A minibinder against a Methanobacterium DUF2769 protein

A leucine projects from a helix of the target, a DUF2769 domain-containing protein from Methanobacterium, into a cluster of side chains on an 80-residue minibinder. Elsewhere the site offers a methionine, a valine and charged groups of both signs. All structures here are computed, and every statement about binding rests on prediction rather than measurement.

Target sequence: MTIVDYDKKNLERCLCVKCPVQMESVCANERKLGVLDLLKNLKENDLMPEPTHIAGLYCSIGKSTCADIDTDQECQCAKCPVFKEYSLKTGYYCKLGKEEDILKNDVL

Starting binder: SPEEEQERRDLETLRYFLEDPEAARRTLRAIREGRLPEAYRIALEANEALLARKIGSRSKRKSRRREFGQAFMDIVISAQ

Modelled complex:
Amino acid sequence: MTIVDYDKKNLERCLCVKCPVQMESVCANERKLGVLDLLKNLKENDLMPEPTHIAGLYCSIGKSTCADIDTDQECQCAKCPVFKEYSLKTGYYCKLGKEEDILKNDVL
Amino acid sequence: SPEEEQERRDLETLRYFLEDPEAARRTLRAIREGRLPEAYRIALEANEALLARKIGSRSKRKSRRREFGQAFMDIVISAQ
Repeated sequence: MTIVDYDKKNLERCLCVKCPVQMESVCANERKLGVLDLLKNLKENDLMPEPTHIAGLYCSIGKSTCADIDTDQECQCAKCPVFKEYSLKTGYYCKLGKEEDILKNDVL
Repeated sequence: SPEEEQERRDLETLRYFLEDPEAARRTLRAIREGRLPEAYRIALEANEALLARKIGSRSKRKSRRREFGQAFMDIVISAQ
């Protein structure tokens, strides 16, 4: 239950768009805007964008490649429908990577 | 109307963060027309110019960038 599906449903529900961790990052904000534009046309069966082209669903795709996020800010993952549905436990996936990778690294 | 009131609030928010009425108007127009990357670039350039001109503290500039980012994304999301 810790493998989060990389699909349109989860991307639409992801709270990273409004997450304070991402808000000052030009890198993340530009990717969010591209994703919002893409989602207008993306159908349920269409291929998802490459992970490096989006800002969000870090719990599914791993650490953010944006260098300018601010992890001193409060993570929103505990409130996220995706976090709840997949019974995730940690948070800060944009910094730490996927739940399974966190468990291997004892970074908590 | 609710829509006209929301537009007025959005424009006021943009004027606060940009202190550039033309940039604020161009930003909101681009958002409403779905040109989101363009809207962000217009607003970001104006906000950074404002911060450079008026905010000396690195800590305060960082806080303002987060507030700007949040406000901008709120406007974009509500327009969808």

That leucine, target L33, meets L36 and Y40 from the binder's third helix and F72, M73 and V76 from its fourth. Earlier in the fourth helix, binder K62 and R66 form salt bridges with target E24 and D70. Each variant is made from, and compared with, the baseline, meaning the best design so far.

Following K62R and M73S, the complex shows greatly impaired predicted binding. Binder K62 pairs with target E24 and D70 in the baseline, and binder M73 lies against target K32 and L33. The variant cannot be placed reliably, and the effects of its two edits cannot be separated.

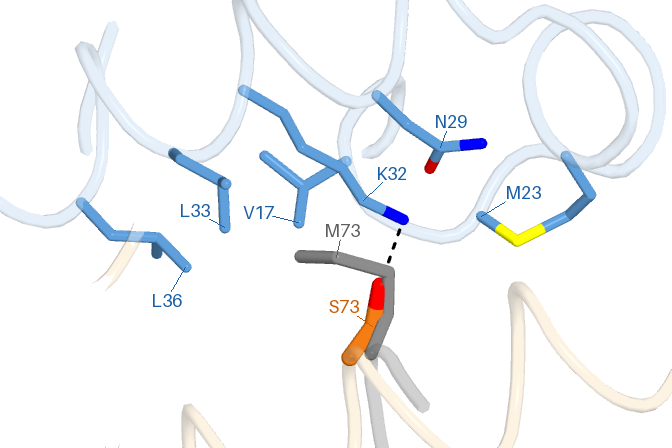
M73S, with the old side chain gray, the new one orange, and target residues including K32 and L33 blue. In every panel, a dashed line is a polar contact in that particular model; the text counts only contacts that most of the models share.

Introducing K62F into the binder sharply lowers its predicted affinity. No dependable bound arrangement emerges. Phenylalanine cannot reproduce the lysine's salt bridges to target E24 and D70, and a nonpolar ring is probably a poor neighbour for these carboxylates.

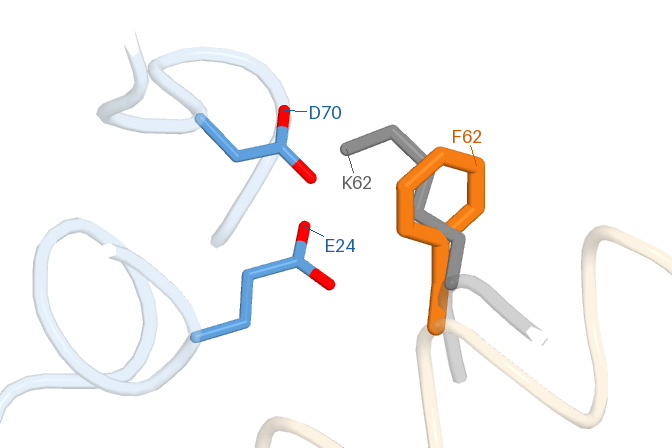
K62F beside target E24 and D70.

The sequence containing Q70M and V76A is predicted to bind more tightly. Binder M70 keeps the glutamine's contact with target M23 and adds target K18, whose long hydrocarbon stem may suit methionine. Binder A76 gives up the valine's steady contact with target L33, while binder M73 gains target N29. Neither edit can be credited alone, and both enter the baseline.

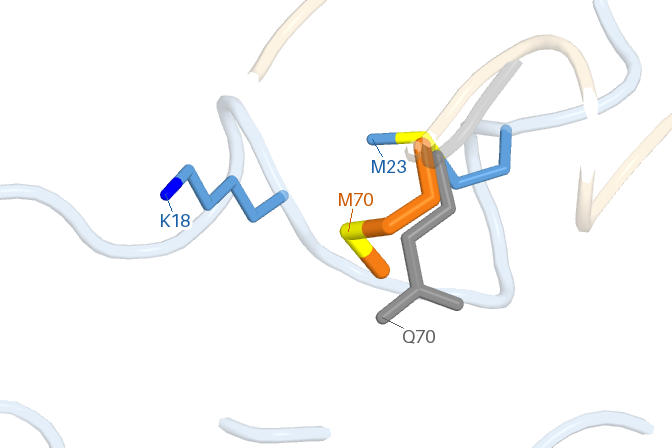
Q70M with target K18 and M23.

According to the structural model, R66N decreases binding. The arginine lies along target M23, forms salt bridges with target E24 and D70, and hydrogen-bonds to target Q73. Short, neutral asparagine retains only the M23 contact, and a new contact between binder L36 and target L36 apparently does not compensate.

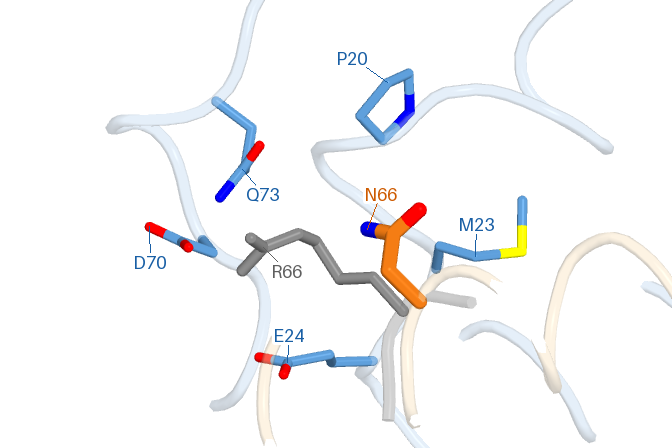
R66N among target P20, M23, E24, D70 and Q73.

Following Q80Y, the complex shows impaired binding in the model. The binder's terminal glutamine hydrogen-bonds to target K40, whereas tyrosine only rests against that lysine. The polar interaction seems to be the more useful one here.

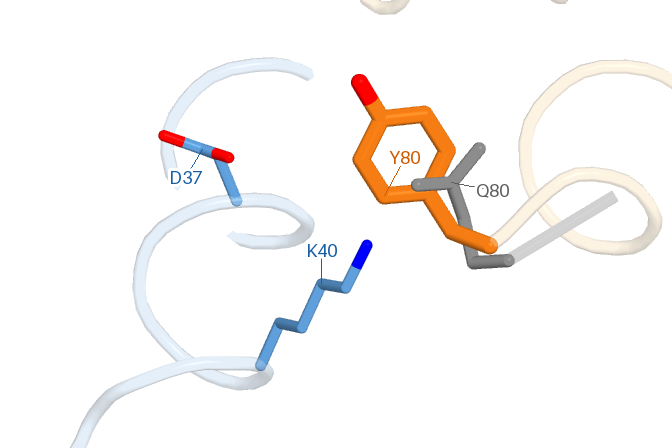
Q80Y near target D37 and K40.

Introducing K62M greatly lowers the binder's computed affinity. Methionine resembles lysine in its long, unbranched shape, but it merely grazes target E24 and D70. The lost salt bridges are the likely cause, suggesting that shape without charge is insufficient.

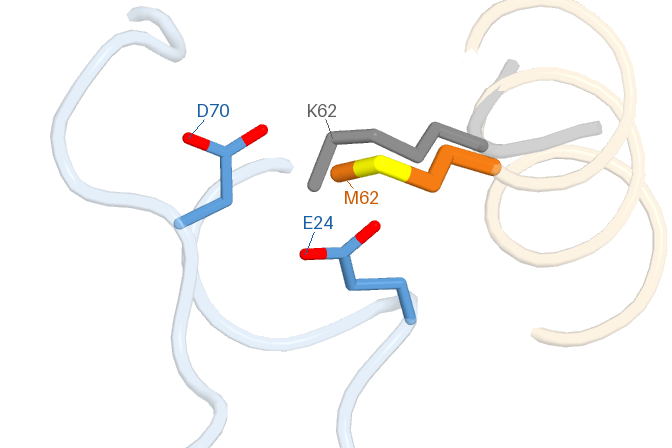
K62M beside target E24 and D70.

The sequence containing R66L is expected to bind about as tightly as the baseline, which keeps its arginine. Leucine loses the polar links to target E24, D70 and Q73 but stays against target M23, and binder Y40 gains target V26. Since asparagine also touches M23 yet scores a loss, leucine's more hydrophobic surface may be what offsets the missing charge.

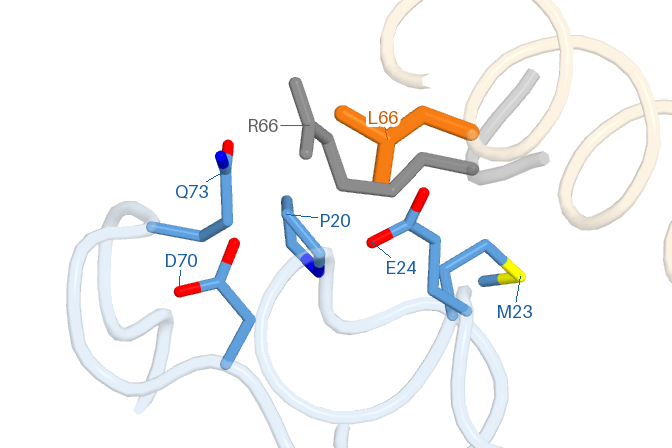
R66L among target P20, M23, E24, D70 and Q73.

In the structural model, R66H decreases binding. Histidine sits against target P20 and M23 without the arginine's salt bridges or hydrogen bond. Binder L36 and Y40 gain contacts with target L36 and V26, but binder M70 and M73 lose target K18 and K32, which suggests a less favorable seating of the fourth helix.

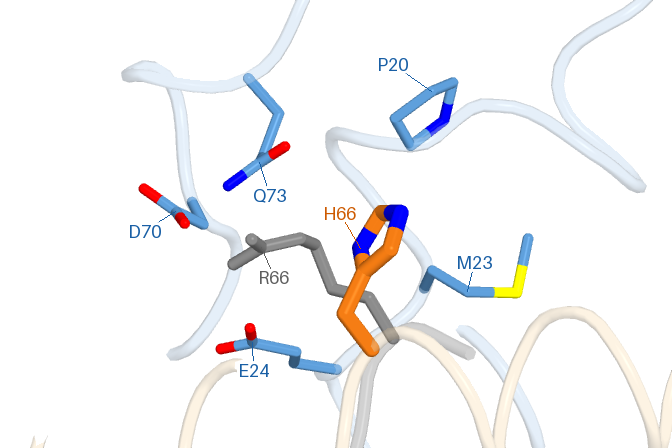
R66H with target P20, M23, E24, D70 and Q73.

Following R66E, predicted binding is severely impaired. The binder's placement becomes uncertain, so no new contacts can be read. Glutamate puts a negative charge where arginine pairs with target E24 and D70, making repulsion a plausible explanation.

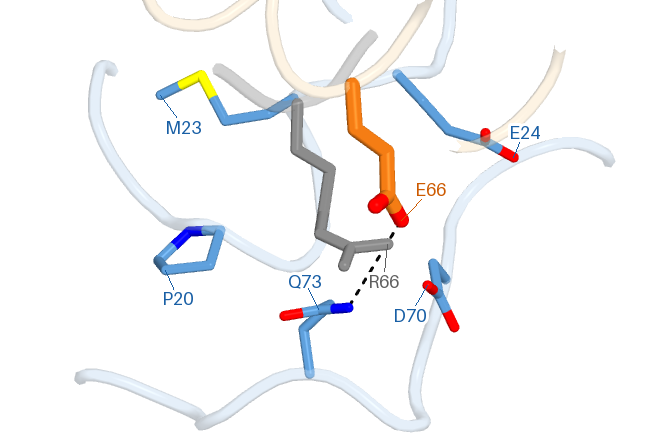
R66E near target M23, E24, D70 and Q73.

Introducing P37I into the binder raises its predicted affinity. Proline only brushes target L33, and isoleucine makes similarly light contact with target E30, L33 and G34. The gains appear nearby, where binder L36 meets target L36 and binder Y40 meets target V26. Releasing proline's backbone constraint may let the third helix settle against the target. The baseline now carries I37.

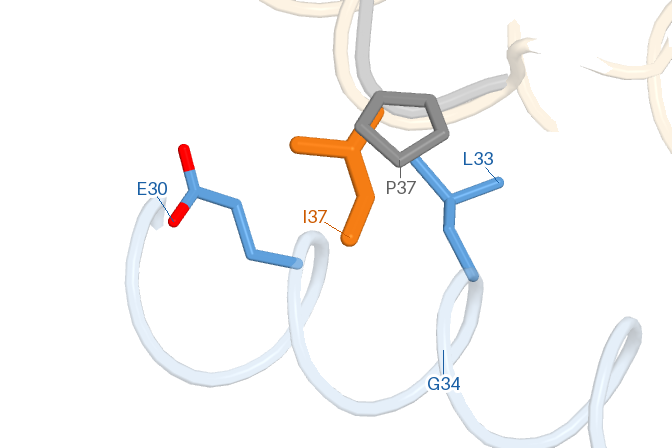
P37I facing target E30, L33 and G34.

The sequence containing K62M, now alongside I37, is predicted to bind more loosely. Methionine does lie against target E24 this time, and the penalty is smaller than before. It still cannot form the lysine's salt bridges with target E24 and D70, again pointing to charge.

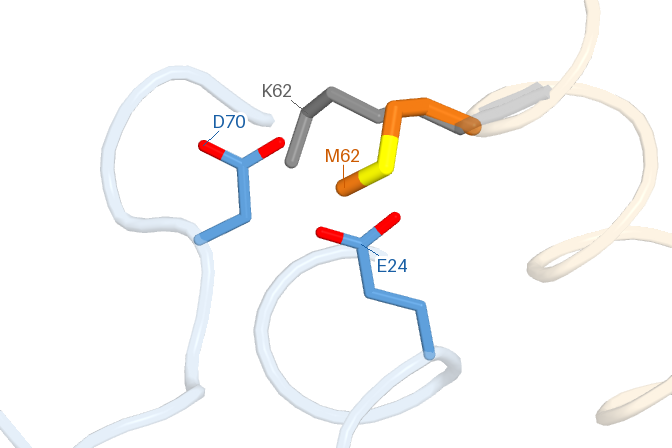
K62M with target E24 and D70.

According to the model, Y40I greatly decreases binding. The binder's tyrosine spans target V26, N29, E30 and L33 and hydrogen-bonds to N29. The variant has no trustworthy placement, plausibly because isoleucine offers neither the broad ring nor a hydrogen-bonding side chain.

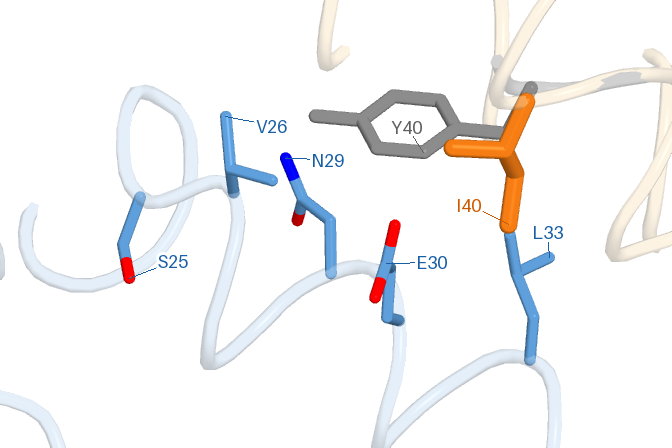
Y40I laid onto the earlier design's pose, with target S25, V26, N29, E30 and L33.

Following A76R, the complex shows much weaker predicted binding. Alanine scarcely reaches target L33, while arginine presses against target L33 and L36. Meanwhile binder L36, K62 and M73 lose their packing against target L36, E24 and K32, respectively. A bulky, charged group beside these leucines probably disturbs the surrounding fit.

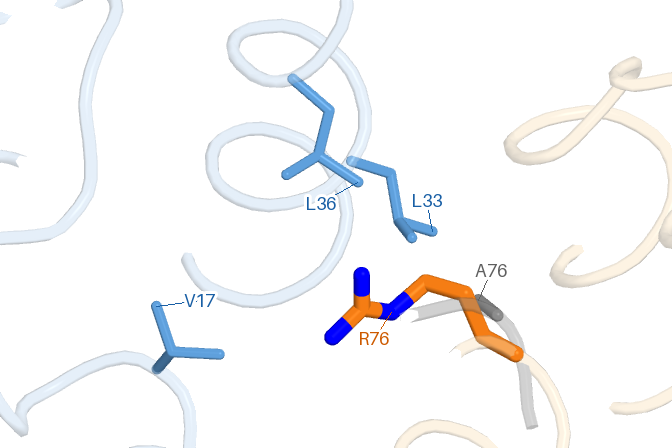
A76R near target V17, L33 and L36.

Introducing F72Y keeps the binder's predicted affinity about the same. Either ring rests on target L33, so the added hydroxyl seems tolerated. Binder I37 gains a firmer contact with that leucine as binder L36 loses target L36. The baseline retains F72.

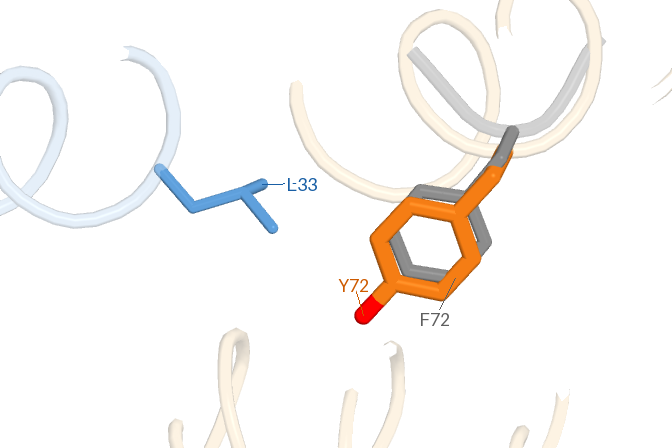
F72Y beside target L33.

The sequence containing I37M and K62R is expected to bind far more loosely. Binder M37 lies against target E30, which isoleucine only skims, and binder R62 preserves the salt bridges to target E24 and D70. Binder Y40 loses target V26, but the contacts hardly explain so large a drop, and neither edit is isolated.

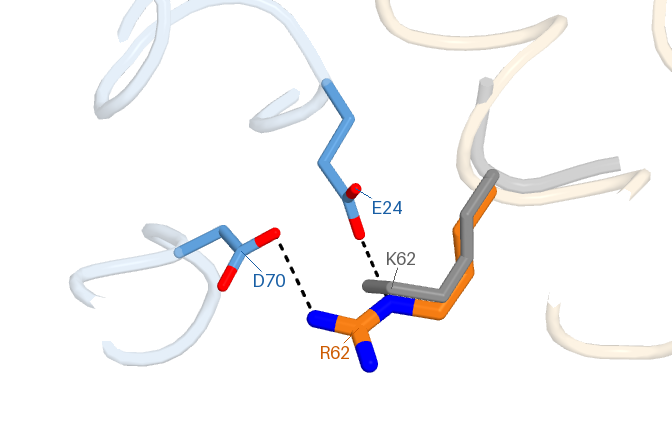
K62R beside target E24 and D70.

In the structural model, L36F with I37Y strongly decreases binding. Binder F36 keeps target L33 but loses target L36. Binder Y37 replaces isoleucine's light contacts with packing against target E30 and L33 and hydrogen bonds to the backbone of target E30 and G34. Adjacent aromatic rings may crowd this part of the interface, though the contacts leave the cause unclear.

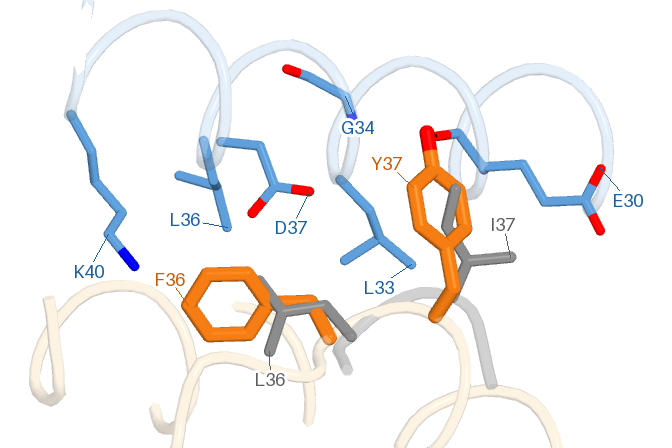
L36F and I37Y with target residues including E30, L33, G34 and L36.

Following R66H on the baseline that carries I37, predicted binding is again impaired. Histidine touches target P20, M23 and E24 but lacks the arginine's salt bridge to target D70 and hydrogen bond to target Q73. Binder I37 gains target E30, while binder M70 once more loses target K18. The polar ring seems to substitute for neither arginine's charge nor leucine's hydrophobic surface.

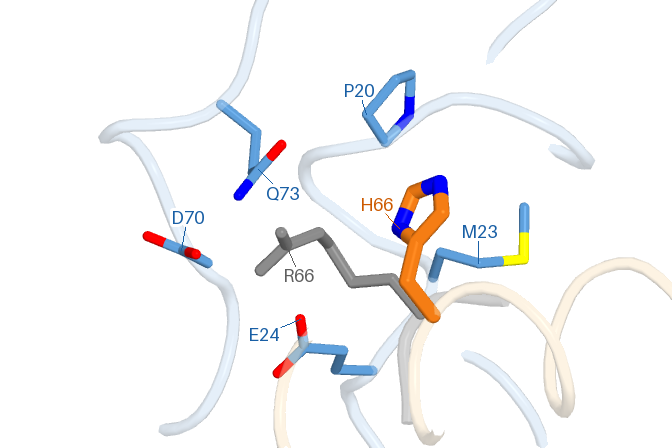
R66H among target P20, M23, E24, D70 and Q73.

Introducing M73I into the binder raises its computed affinity. Isoleucine keeps the methionine's contacts with target K32 and L33 and also meets target N29, while binder I37 settles against target E30 and L33. A compact, branched side chain may allow both binder helices to fit more closely around the target helix. The edit joins the baseline.

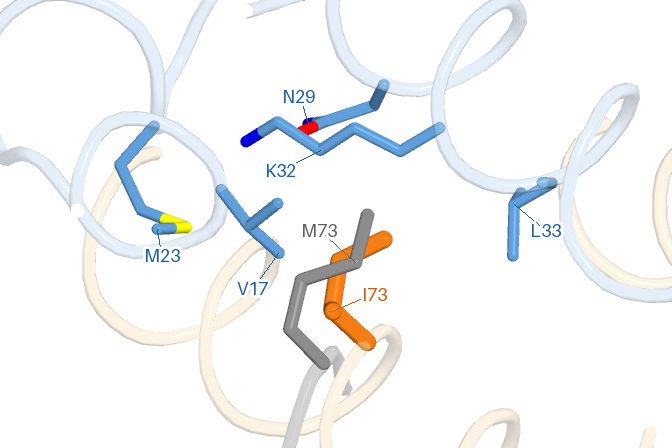
M73I with target V17, M23, N29, K32 and L33.

The best design overall combines P37I, Q70M, M73I and V76A. It is predicted to bind far better than the starting binder, and its interface is modelled with confidence.

Final binder: SPEEEQERRDLETLRYFLEDPEAARRTLRAIREGRLIEAYRIALEANEALLARKIGSRSKRKSRRREFGMAFIDIAISAQ

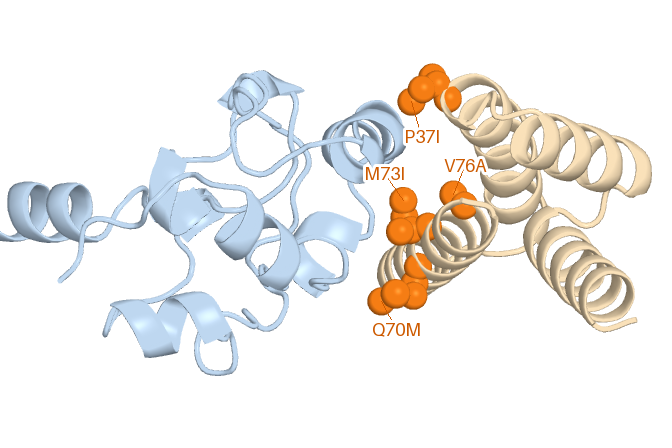
The final complex, with the target pale blue, the binder pale orange, and side chains that differ from the start as orange spheres.

The predictions favor a binder that surrounds target L33 with hydrophobic side chains: leucine at 36, isoleucine at 37 and 73, and phenylalanine or tyrosine at 72. They also favor tyrosine at binder position 40, lying across the target helix and hydrogen-bonding to target N29. Binder M70, against target K18 and M23, is favored in combination with a small alanine at 76.

At the acidic patch of target E24 and D70, the predictions favor lysine at binder position 62. Position 66 accepts either arginine, which reaches that patch, or leucine, which leans on target M23. They disfavor methionine or phenylalanine at 62, asparagine, histidine and especially glutamate at 66, isoleucine at 40, arginine at 76, tyrosine at 80, and the aromatic pair at 36 and 37. Arginine at 62 appears only in double edits with much weaker predicted binding, so its own effect remains unresolved.